Binder edits against an Actinomycetes acyl-CoA thioesterase

The binder covers an exposed strand of this Actinomycetes acyl-CoA thioesterase, a neighbouring helix, and a turn between strands near the C-terminus.

Target sequence: MSRLGTGQAQSPPAAVPADDRALSLGRGTTGDDPVLDQLTSGENAFGWKWRIPYPYCHFSERIQMSGYLRQMEEVVDLFLADRGISIKQLLEDRKWIPVVPHSCVHVLDEALMEEDLYTVYTVEDVFKDFTYTSRMDCYVVREGRLVRTATGTITHGYAEIENRHDWSLVTFDDRVLRALGGKPAAG

Starting binder: GRRLLRRTRLPDGGILFEYEYPDGTKQEVYELRFYDESTNSLWLFVRTETYEGNTVTRDTLPIRLN

Here is the predicted structure of the unmutated complex.
């Protein structure tokens, strides 16, 4: 049965008011948090705080092991964006396909639904300018203390499709290398 | 060796294989074939997740088929 009715043509979508102040309701925060500041005081460290929602736990009260893998790739995306690297732009303009040859997470303690998860991400190694390996450490705050819940590593690279028969890892250019090499602290 | 527990065709067209090893290690292998019009290429996306105790490892590899 089709959904056809007598329906009038829908009005064009309503214009939104012009507003030069964006209200960010983003998923958590990457700054302006004293715990993040403490955790990221080291060079080339990137922090992300977000609330663990139901889809990362499902019927269990704790974040699933696969949830750590998922959020580890998400923090890499945030890190790159903070450093001015758009993965969408790399894919669309350069045809660089993001690849994650290896990632691994060791769960050390449980992190519970609706707790804030503090993730610290640090690029540890850039191998021959075509892969980089980073460490992720995750924490929750309980009774005024940091509890490390997971530690892991992730290796990233970008593939480009050579003609119709093969692919190879891309050698990073200076812009990507600078992004991976660290955000200057203050000059 | 590992034993296949389940094979599921997913709504996105991928296939999920679930395995178990004699020591209790679990492994999930996701395979998806897709075509890239811009390069006229056919790909196999393979993602393997291995669960061993309190450690999970994920390996991901795109493979060109043509």
């Amino acid at each position: 049965m089709s959904r056809l009715g007598t329906g009038q043509a829908q009005s064009p979508p309503a214009a939104v008011p012009a507003d030069d102040r964006a209200l960010s309701l983003g998923r958590g925060t990457t700054g302006d948090d004293p715990v993040l500041d403490q955790l990221t005081s080291g060079e080339n460290a990137f922090g992300w705080k977000w609330r663990i929602p139901y889809p990362y736990c499902h019927f269990s009260e704790r974040i699933q092991m696969s949830g750590y893998l998922r959020q580890m790739e998400e923090v890499v995306d945030l890190f790159l964006a903070d450093r001015g690297i758009s993965i969408k732009q790399l894919l669309e303009d350069r045809k660089w396909i993001p690849v994650v040859p290896h990632s691994c997470v060791h769960v050390l303690d449980e992190a519970l639904m609706e707790e804030d998860l503090y993730t610290v991400y640090t690029v540890e190694d850039v191998f021959k300018d075509f892969t980089y390996t980073s460490r992720m450490d995750c924490y929750v705050v309980r009774e005024g203390r940091l509890v490390r819940t997971a530690t892991g590593t992730i290796t990233h690279g970008y593939a480009e499709i050579e003609n119709r028969h093969d692919w190879s890892l891309v050698t990073f250019d200076d812009r990507v290398l600078r992004a991976l090499g660290g955000k200057p602290a203050a000059g | 060796g590992r034993r296949l527990l389940r094979r599921t065709r997913l709504p996105d067209g991928g296939i999920l294989f679930e395995y178990e090893y004699p020591d209790g290690t679990k492994q999930e292998v996701y395979e998806l074939r897709f075509y890239d019009e811009s390069t006229n290429s056919l790909w196999l996306f393979v993602r393997t997740e291995t669960y061993e105790g309190n450690t999970v490892t994920r390996d991901t590899l795109p493979i060109r088929l043509n």

The binder's fifth strand and preceding loop pair with the target's backbone at Ser103, Val105 and Val107. Its fourth strand lies against target Met65 and Leu69 on the helix, and Ile161 and Trp167 beside the turn. All structures and binding outcomes here are computational estimates, and none has been measured.

The first candidate, Glu49Asn/Tyr51Leu/Asp59Ala/Leu61Arg, is predicted to bind worse than the starting design, which remains the incumbent, or best design so far. The original residues touch target Leu69, Met65, His102 and Trp167, respectively. The edited binder cannot be placed reliably, so its contacts offer no explanation.

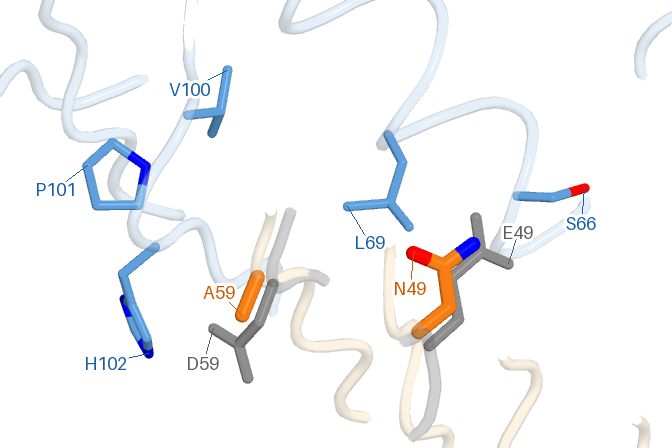
Asp59Ala and Glu49Asn near target Leu69 and His102, with old side chains gray, new ones orange and target residues blue. Here and below, any dashes link polar atoms that lie close in one sampled model; the text counts only contacts that most of the models share.

With Thr39Phe/Thr60Ser, predicted binding is greatly improved, and both edits carry forward. Binder Thr39 touches only target Ile161, whereas Phe39 spreads from its loop across Ile161 to Arg164 and hydrogen-bonds to Arg164 through its backbone. In the binder's fifth strand, Ser60 turns a glancing contact into backbone pairing with target Val100. Better coverage of the turn and longer strand pairing may both contribute.

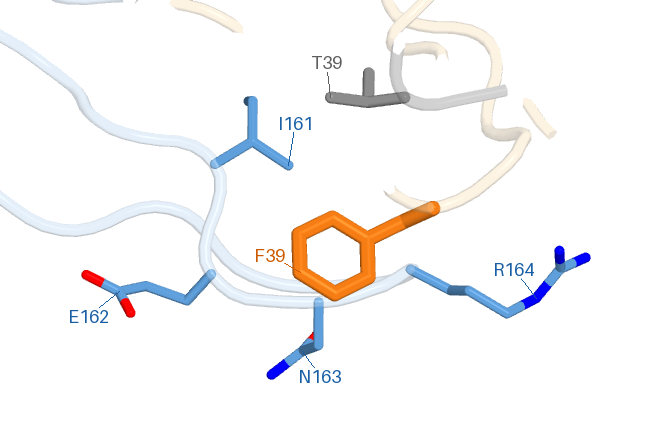
Thr39Phe beside target Ile161, Glu162, Asn163 and Arg164.

Pro22Asp/Arg58Gln/Asp59Asn/Arg64Asn is favored by the calculation and becomes the incumbent. Binder Gln58 replaces a salt bridge to target Glu73 with a hydrogen bond. Binder Asn64 keeps a hydrogen bond to target Arg164's backbone while removing a positive charge beside it, plausibly relieving repulsion. Binder positions 22 and 59 make little or no contact, though no edit is isolated.

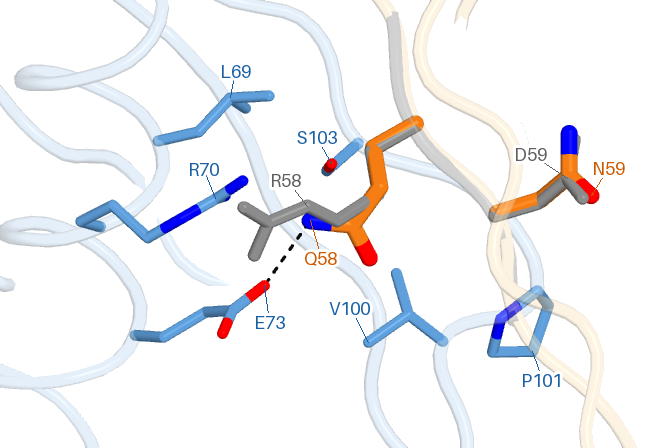
Arg58Gln and Asp59Asn near target Leu69, Glu73, Val100 and Pro101.

Trp43Ile/Glu49Trp makes the modelled interaction much weaker. In the binder's fourth strand, Trp43 spans target Ile161, His165, Asp166 and Trp167, while isoleucine reaches only Ile161. Binder Trp49 scarcely meets target Leu69. Losing the broad ring at position 43 is a likely cause.

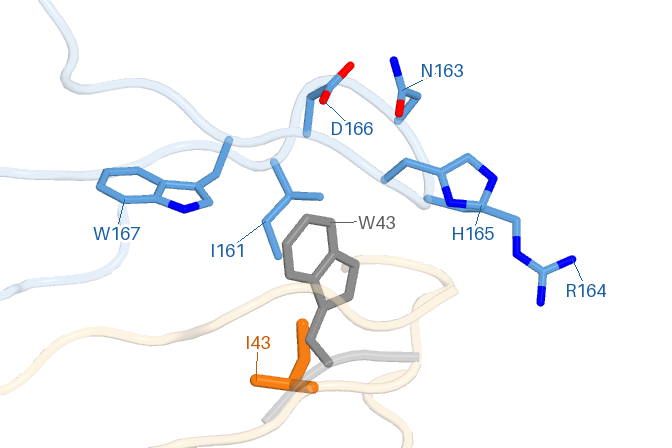
Trp43Ile with target Ile161, His165, Asp166 and Trp167.

Phe39Met/Glu49Val leaves predicted binding about unchanged, so the incumbent stays. Binder Met39 still covers target Ile161 to Asn163, though not Arg164, and binder Val49 still rests on target Leu69. A large nonpolar side chain may suffice at position 39, even without a ring.

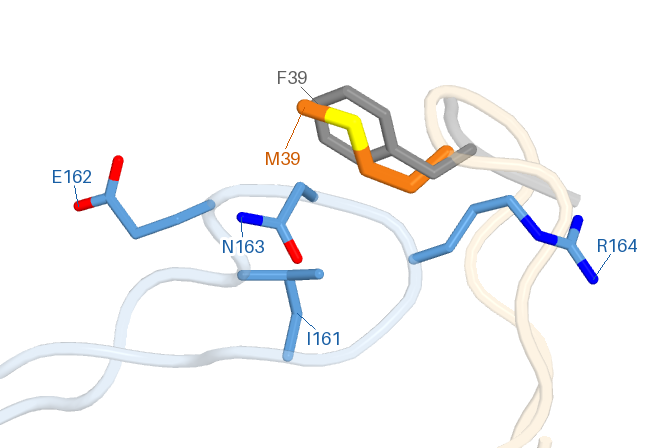
Phe39Met beside target Ile161 through Arg164.

Trp43Glu/Pro62Ile is predicted to bind far worse. Binder Glu43 trades tryptophan's broad packing for a salt bridge to target Arg164. Binder Ile62 touches target Trp167 but loses proline's backbone hydrogen bond to it and the contact with target Ala159. The new charge pair apparently cannot replace that fit.

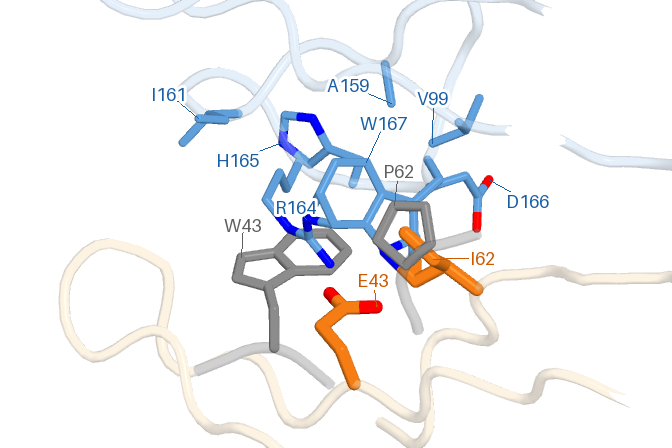
Trp43Glu and Pro62Ile among target Ala159, Ile161, Arg164 and Trp167.

Asn54Glu/Asn66Asp is predicted to bind about as well as the incumbent and is not kept. Binder loop residue 54 pairs with target Val107 through its backbone, which glutamate does as well. At the binder's C-terminus, Asp66 exchanges hydrogen bonds to target Arg164 for a salt bridge, seemingly an even trade.

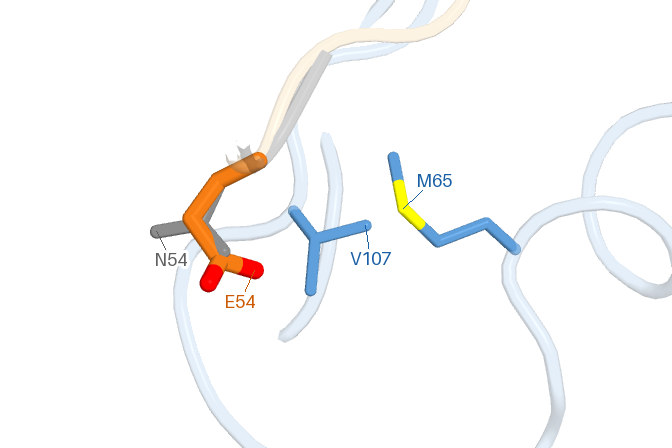
Asn54Glu near target Met65 and Val107.

For Phe39Glu/Ser41Met/Phe45Leu/Tyr51Phe, predicted binding is sharply reduced. Binder Glu39 retains its backbone hydrogen bond to target Arg164 but no longer lies across the turn, and Leu45, in the binder's fourth strand, loses target Ile97. Binder position 41 still touches target Arg164, and position 51 target Met65 and Ser66, which suggests that lost nonpolar packing at 39 and 45 contributes.

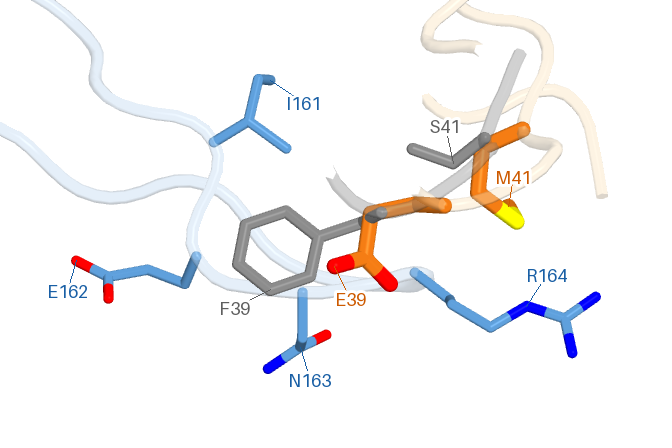
Phe39Glu and Ser41Met beside target Ile161 through Arg164.

With Phe45Met/Asn66His, the modelled interaction holds roughly steady, and the incumbent remains. Binder Met45 only grazes target Ile97, where phenylalanine rests, and binder His66 leans on target Arg164 instead of hydrogen-bonding to it. Neither original contact seems essential, although new packing of binder Leu61 and Pro62 against target Val99 may compensate.

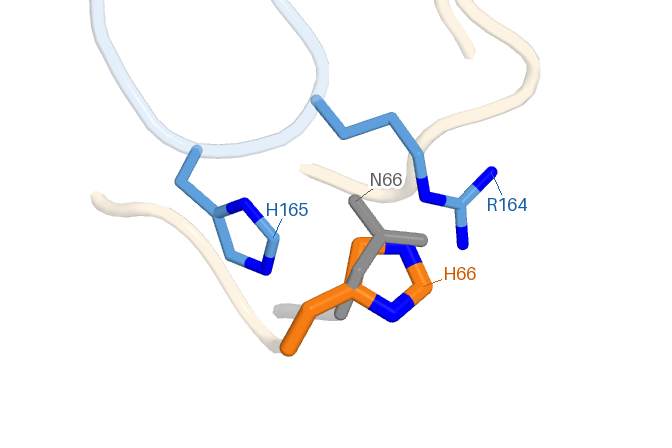
Asn66His near target Arg164 and His165.

Ser41Thr/Glu49Ile/Ser60Ile/Pro62Leu is strongly disfavored by the calculation. Binder Ile60 keeps backbone pairing with target Val100 and adds packing, but lacks serine's side-chain hydrogen bond. Binder Leu62 stays on target Trp167 while exchanging Ala159 for Ile97, and binder positions 41 and 49 keep their partners. Bulkier side chains may seat the fifth strand less well.

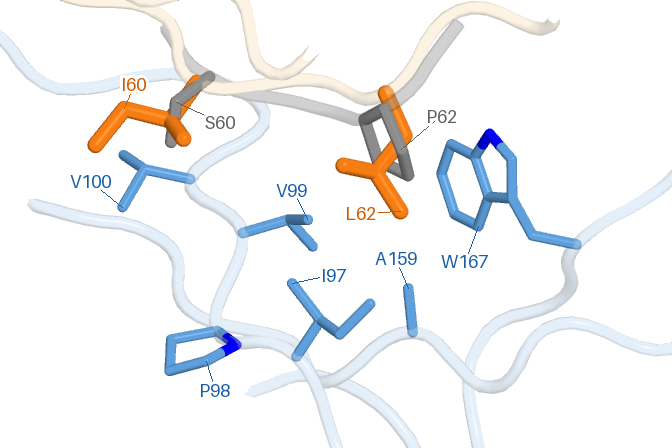
Ser60Ile and Pro62Leu among target Ile97, Val100, Ala159 and Trp167.

Phe39Thr/Glu49Ile/Pro62Phe/Asn64Arg gives weaker predicted binding. Binder Thr39 again reaches only target Ile161, and binder Arg64 loses asparagine's hydrogen bond to target Arg164. Binder Phe62 keeps target Trp167 but meets Val99 in place of Ala159, while binder Ile49 stays on target Leu69. A looser hold on the turn is a plausible explanation.

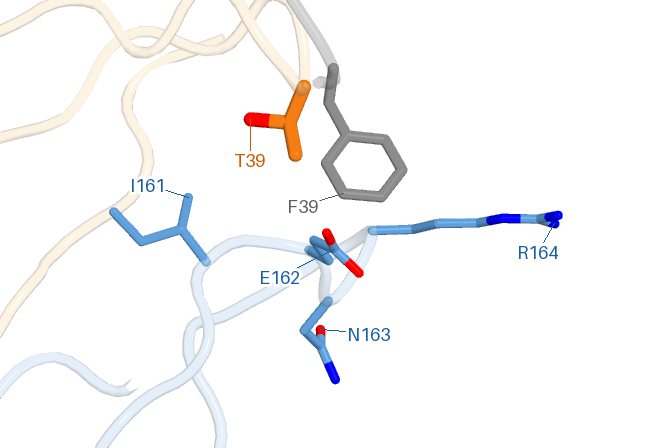
Phe39Thr beside target Ile161 through Arg164.

Phe34Trp/Asp36Asn makes little difference to predicted binding and is not carried forward. In the binder's third strand, the larger Trp34 keeps target Ile97 and also reaches Ile161, which binder Asn36 now only brushes. The gain and loss at Ile161 may cancel.

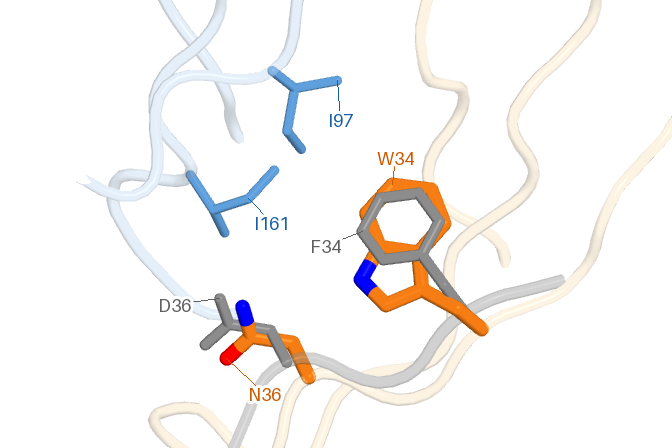
Phe34Trp and Asp36Asn with target Ile97 and Ile161.

Ser41His/Trp43Gln/Gln58Leu/Ser60Gly is predicted to bind much worse. The edits replace a small residue against target Arg164, remove the ring that spans the turn, and take away the side chains that hydrogen-bond to target Glu73 and Val100. Glycine also tends to destabilize strands, but without a dependable model of this complex the cause is uncertain.

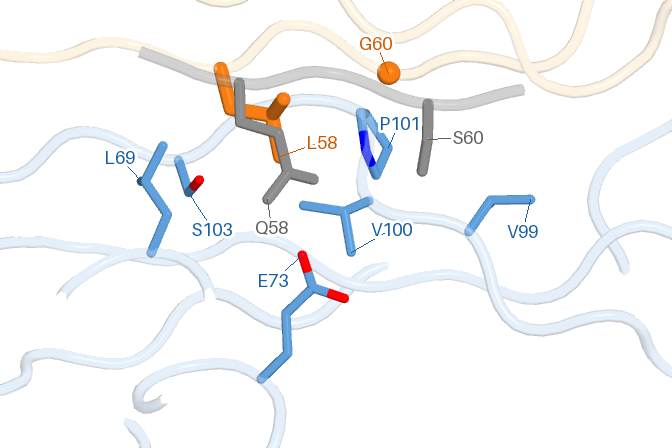
Gln58Leu and Ser60Gly near target Leu69, Glu73, Val100 and Ser103.

With Glu49Ile/Ser60Thr/Pro62Asn/Asn64Arg, the modelled interaction gets far weaker. Binder Thr60 keeps a side-chain hydrogen bond to target Val100, but its backbone now pairs with target Pro101. The polar binder Asn62 loses target Ala159 and hardly meets Trp167, while binder Ile49 and Arg64 preserve the old contacts. Altered strand pairing and lost proline packing may share responsibility.

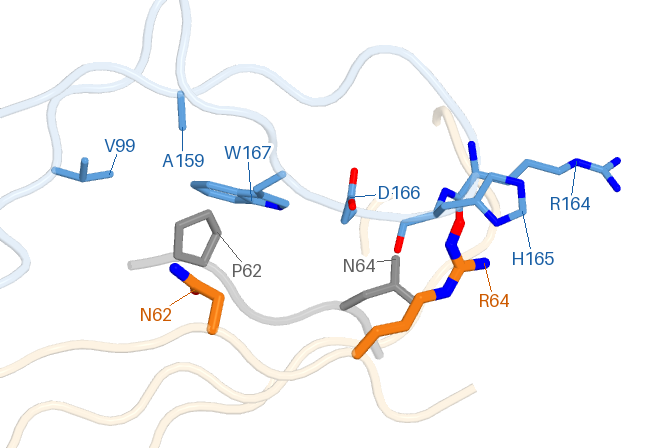
Asn64Arg and Pro62Asn among target Ala159, Arg164, His165 and Trp167.

Pro11Ser/Phe39Thr/Leu61Pro/Pro62Leu greatly reduces predicted binding. Binder Thr39 covers only target Ile161 and Asn163, binder Pro61 loses target Trp167, and binder Leu62 loses target Ala159. Binder loop position 11 has no lasting contact either way. Beyond the lost packing, proline at 61 removes a backbone hydrogen-bond donor and could distort the fifth strand.

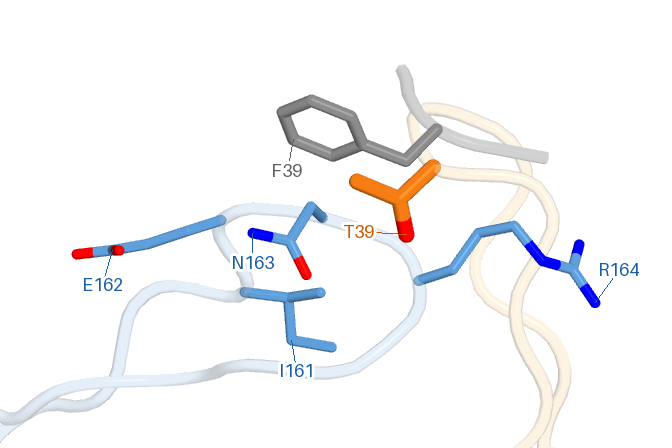
Phe39Thr with target Ile161, Glu162, Asn163 and Arg164.

Ser41Thr/Val56Ile/Gln58Lys/Asn64Arg is disfavored by the calculation. Binder Thr41 stays on target Arg164, and binder Ile56 keeps valine's contacts with target Met65, Leu69 and Val105. Binder Lys58 gains a salt bridge to target Glu73 but sits near target Arg70, while binder Arg64 returns a positive charge beside target Arg164. Repulsion at these two spots may outweigh the salt bridge.

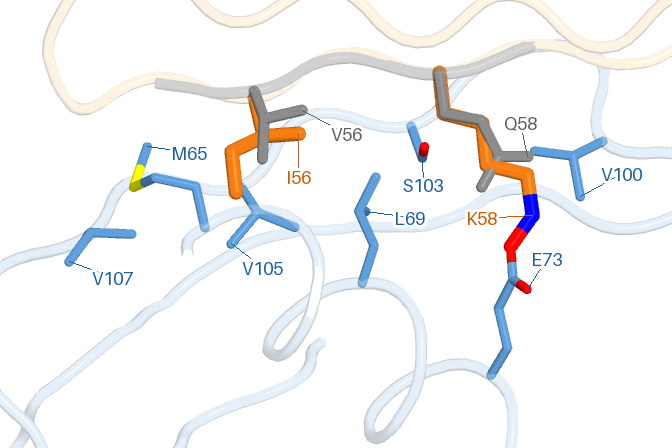
Gln58Lys and Val56Ile near target Met65, Leu69, Glu73 and Val105.

The best design overall is the third candidate, which carries Pro22Asp/Thr39Phe/Arg58Gln/Asp59Asn/Thr60Ser/Arg64Asn relative to the start. It is predicted to bind far better than the starting design, and its interface is modelled with confidence.

Final binder: GRRLLRRTRLPDGGILFEYEYDDGTKQEVYELRFYDESFNSLWLFVRTETYEGNTVTQNSLPINLN

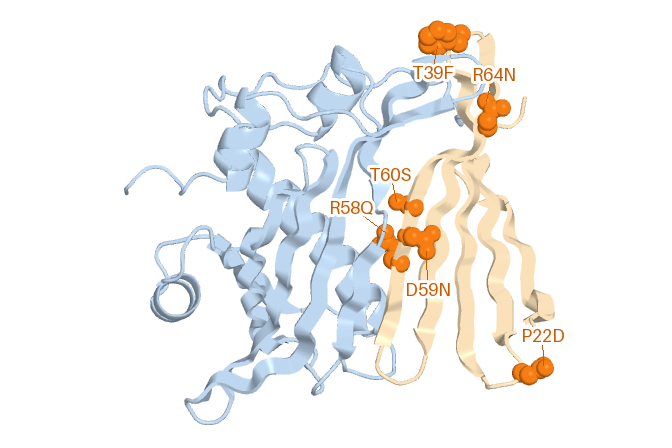
The whole final complex, with the target pale blue, the binder pale orange and the side chains that differ from the start as orange spheres.

The predictions favor a binder that pairs along the target's strand from Val100 to Val107 while covering the turn from Ile161 to Trp167. At the turn, they favor tryptophan at binder position 43, a large nonpolar side chain such as phenylalanine or methionine at 39, and binder Leu61 and Pro62 against target Trp167. Along the strand, they favor a small, hydrogen-bonding serine at binder position 60, with binder Tyr51 and Val56 resting on the target's helix. Neutral polar residues appear to suit binder positions 58 and 64, each near a target arginine. Binder positions 34, 36, 45, 49, 54 and 66 tolerate at least some change.

Every candidate combines several edits, so these preferences are inferences. The calculations argue against replacing binder Trp43 or Pro62, putting a small or acidic residue at 39, adding bulk at 60, or placing positive charge at 58 and 64. No candidate that gives up broad packing at the turn improves predicted binding, even when it gains a salt bridge.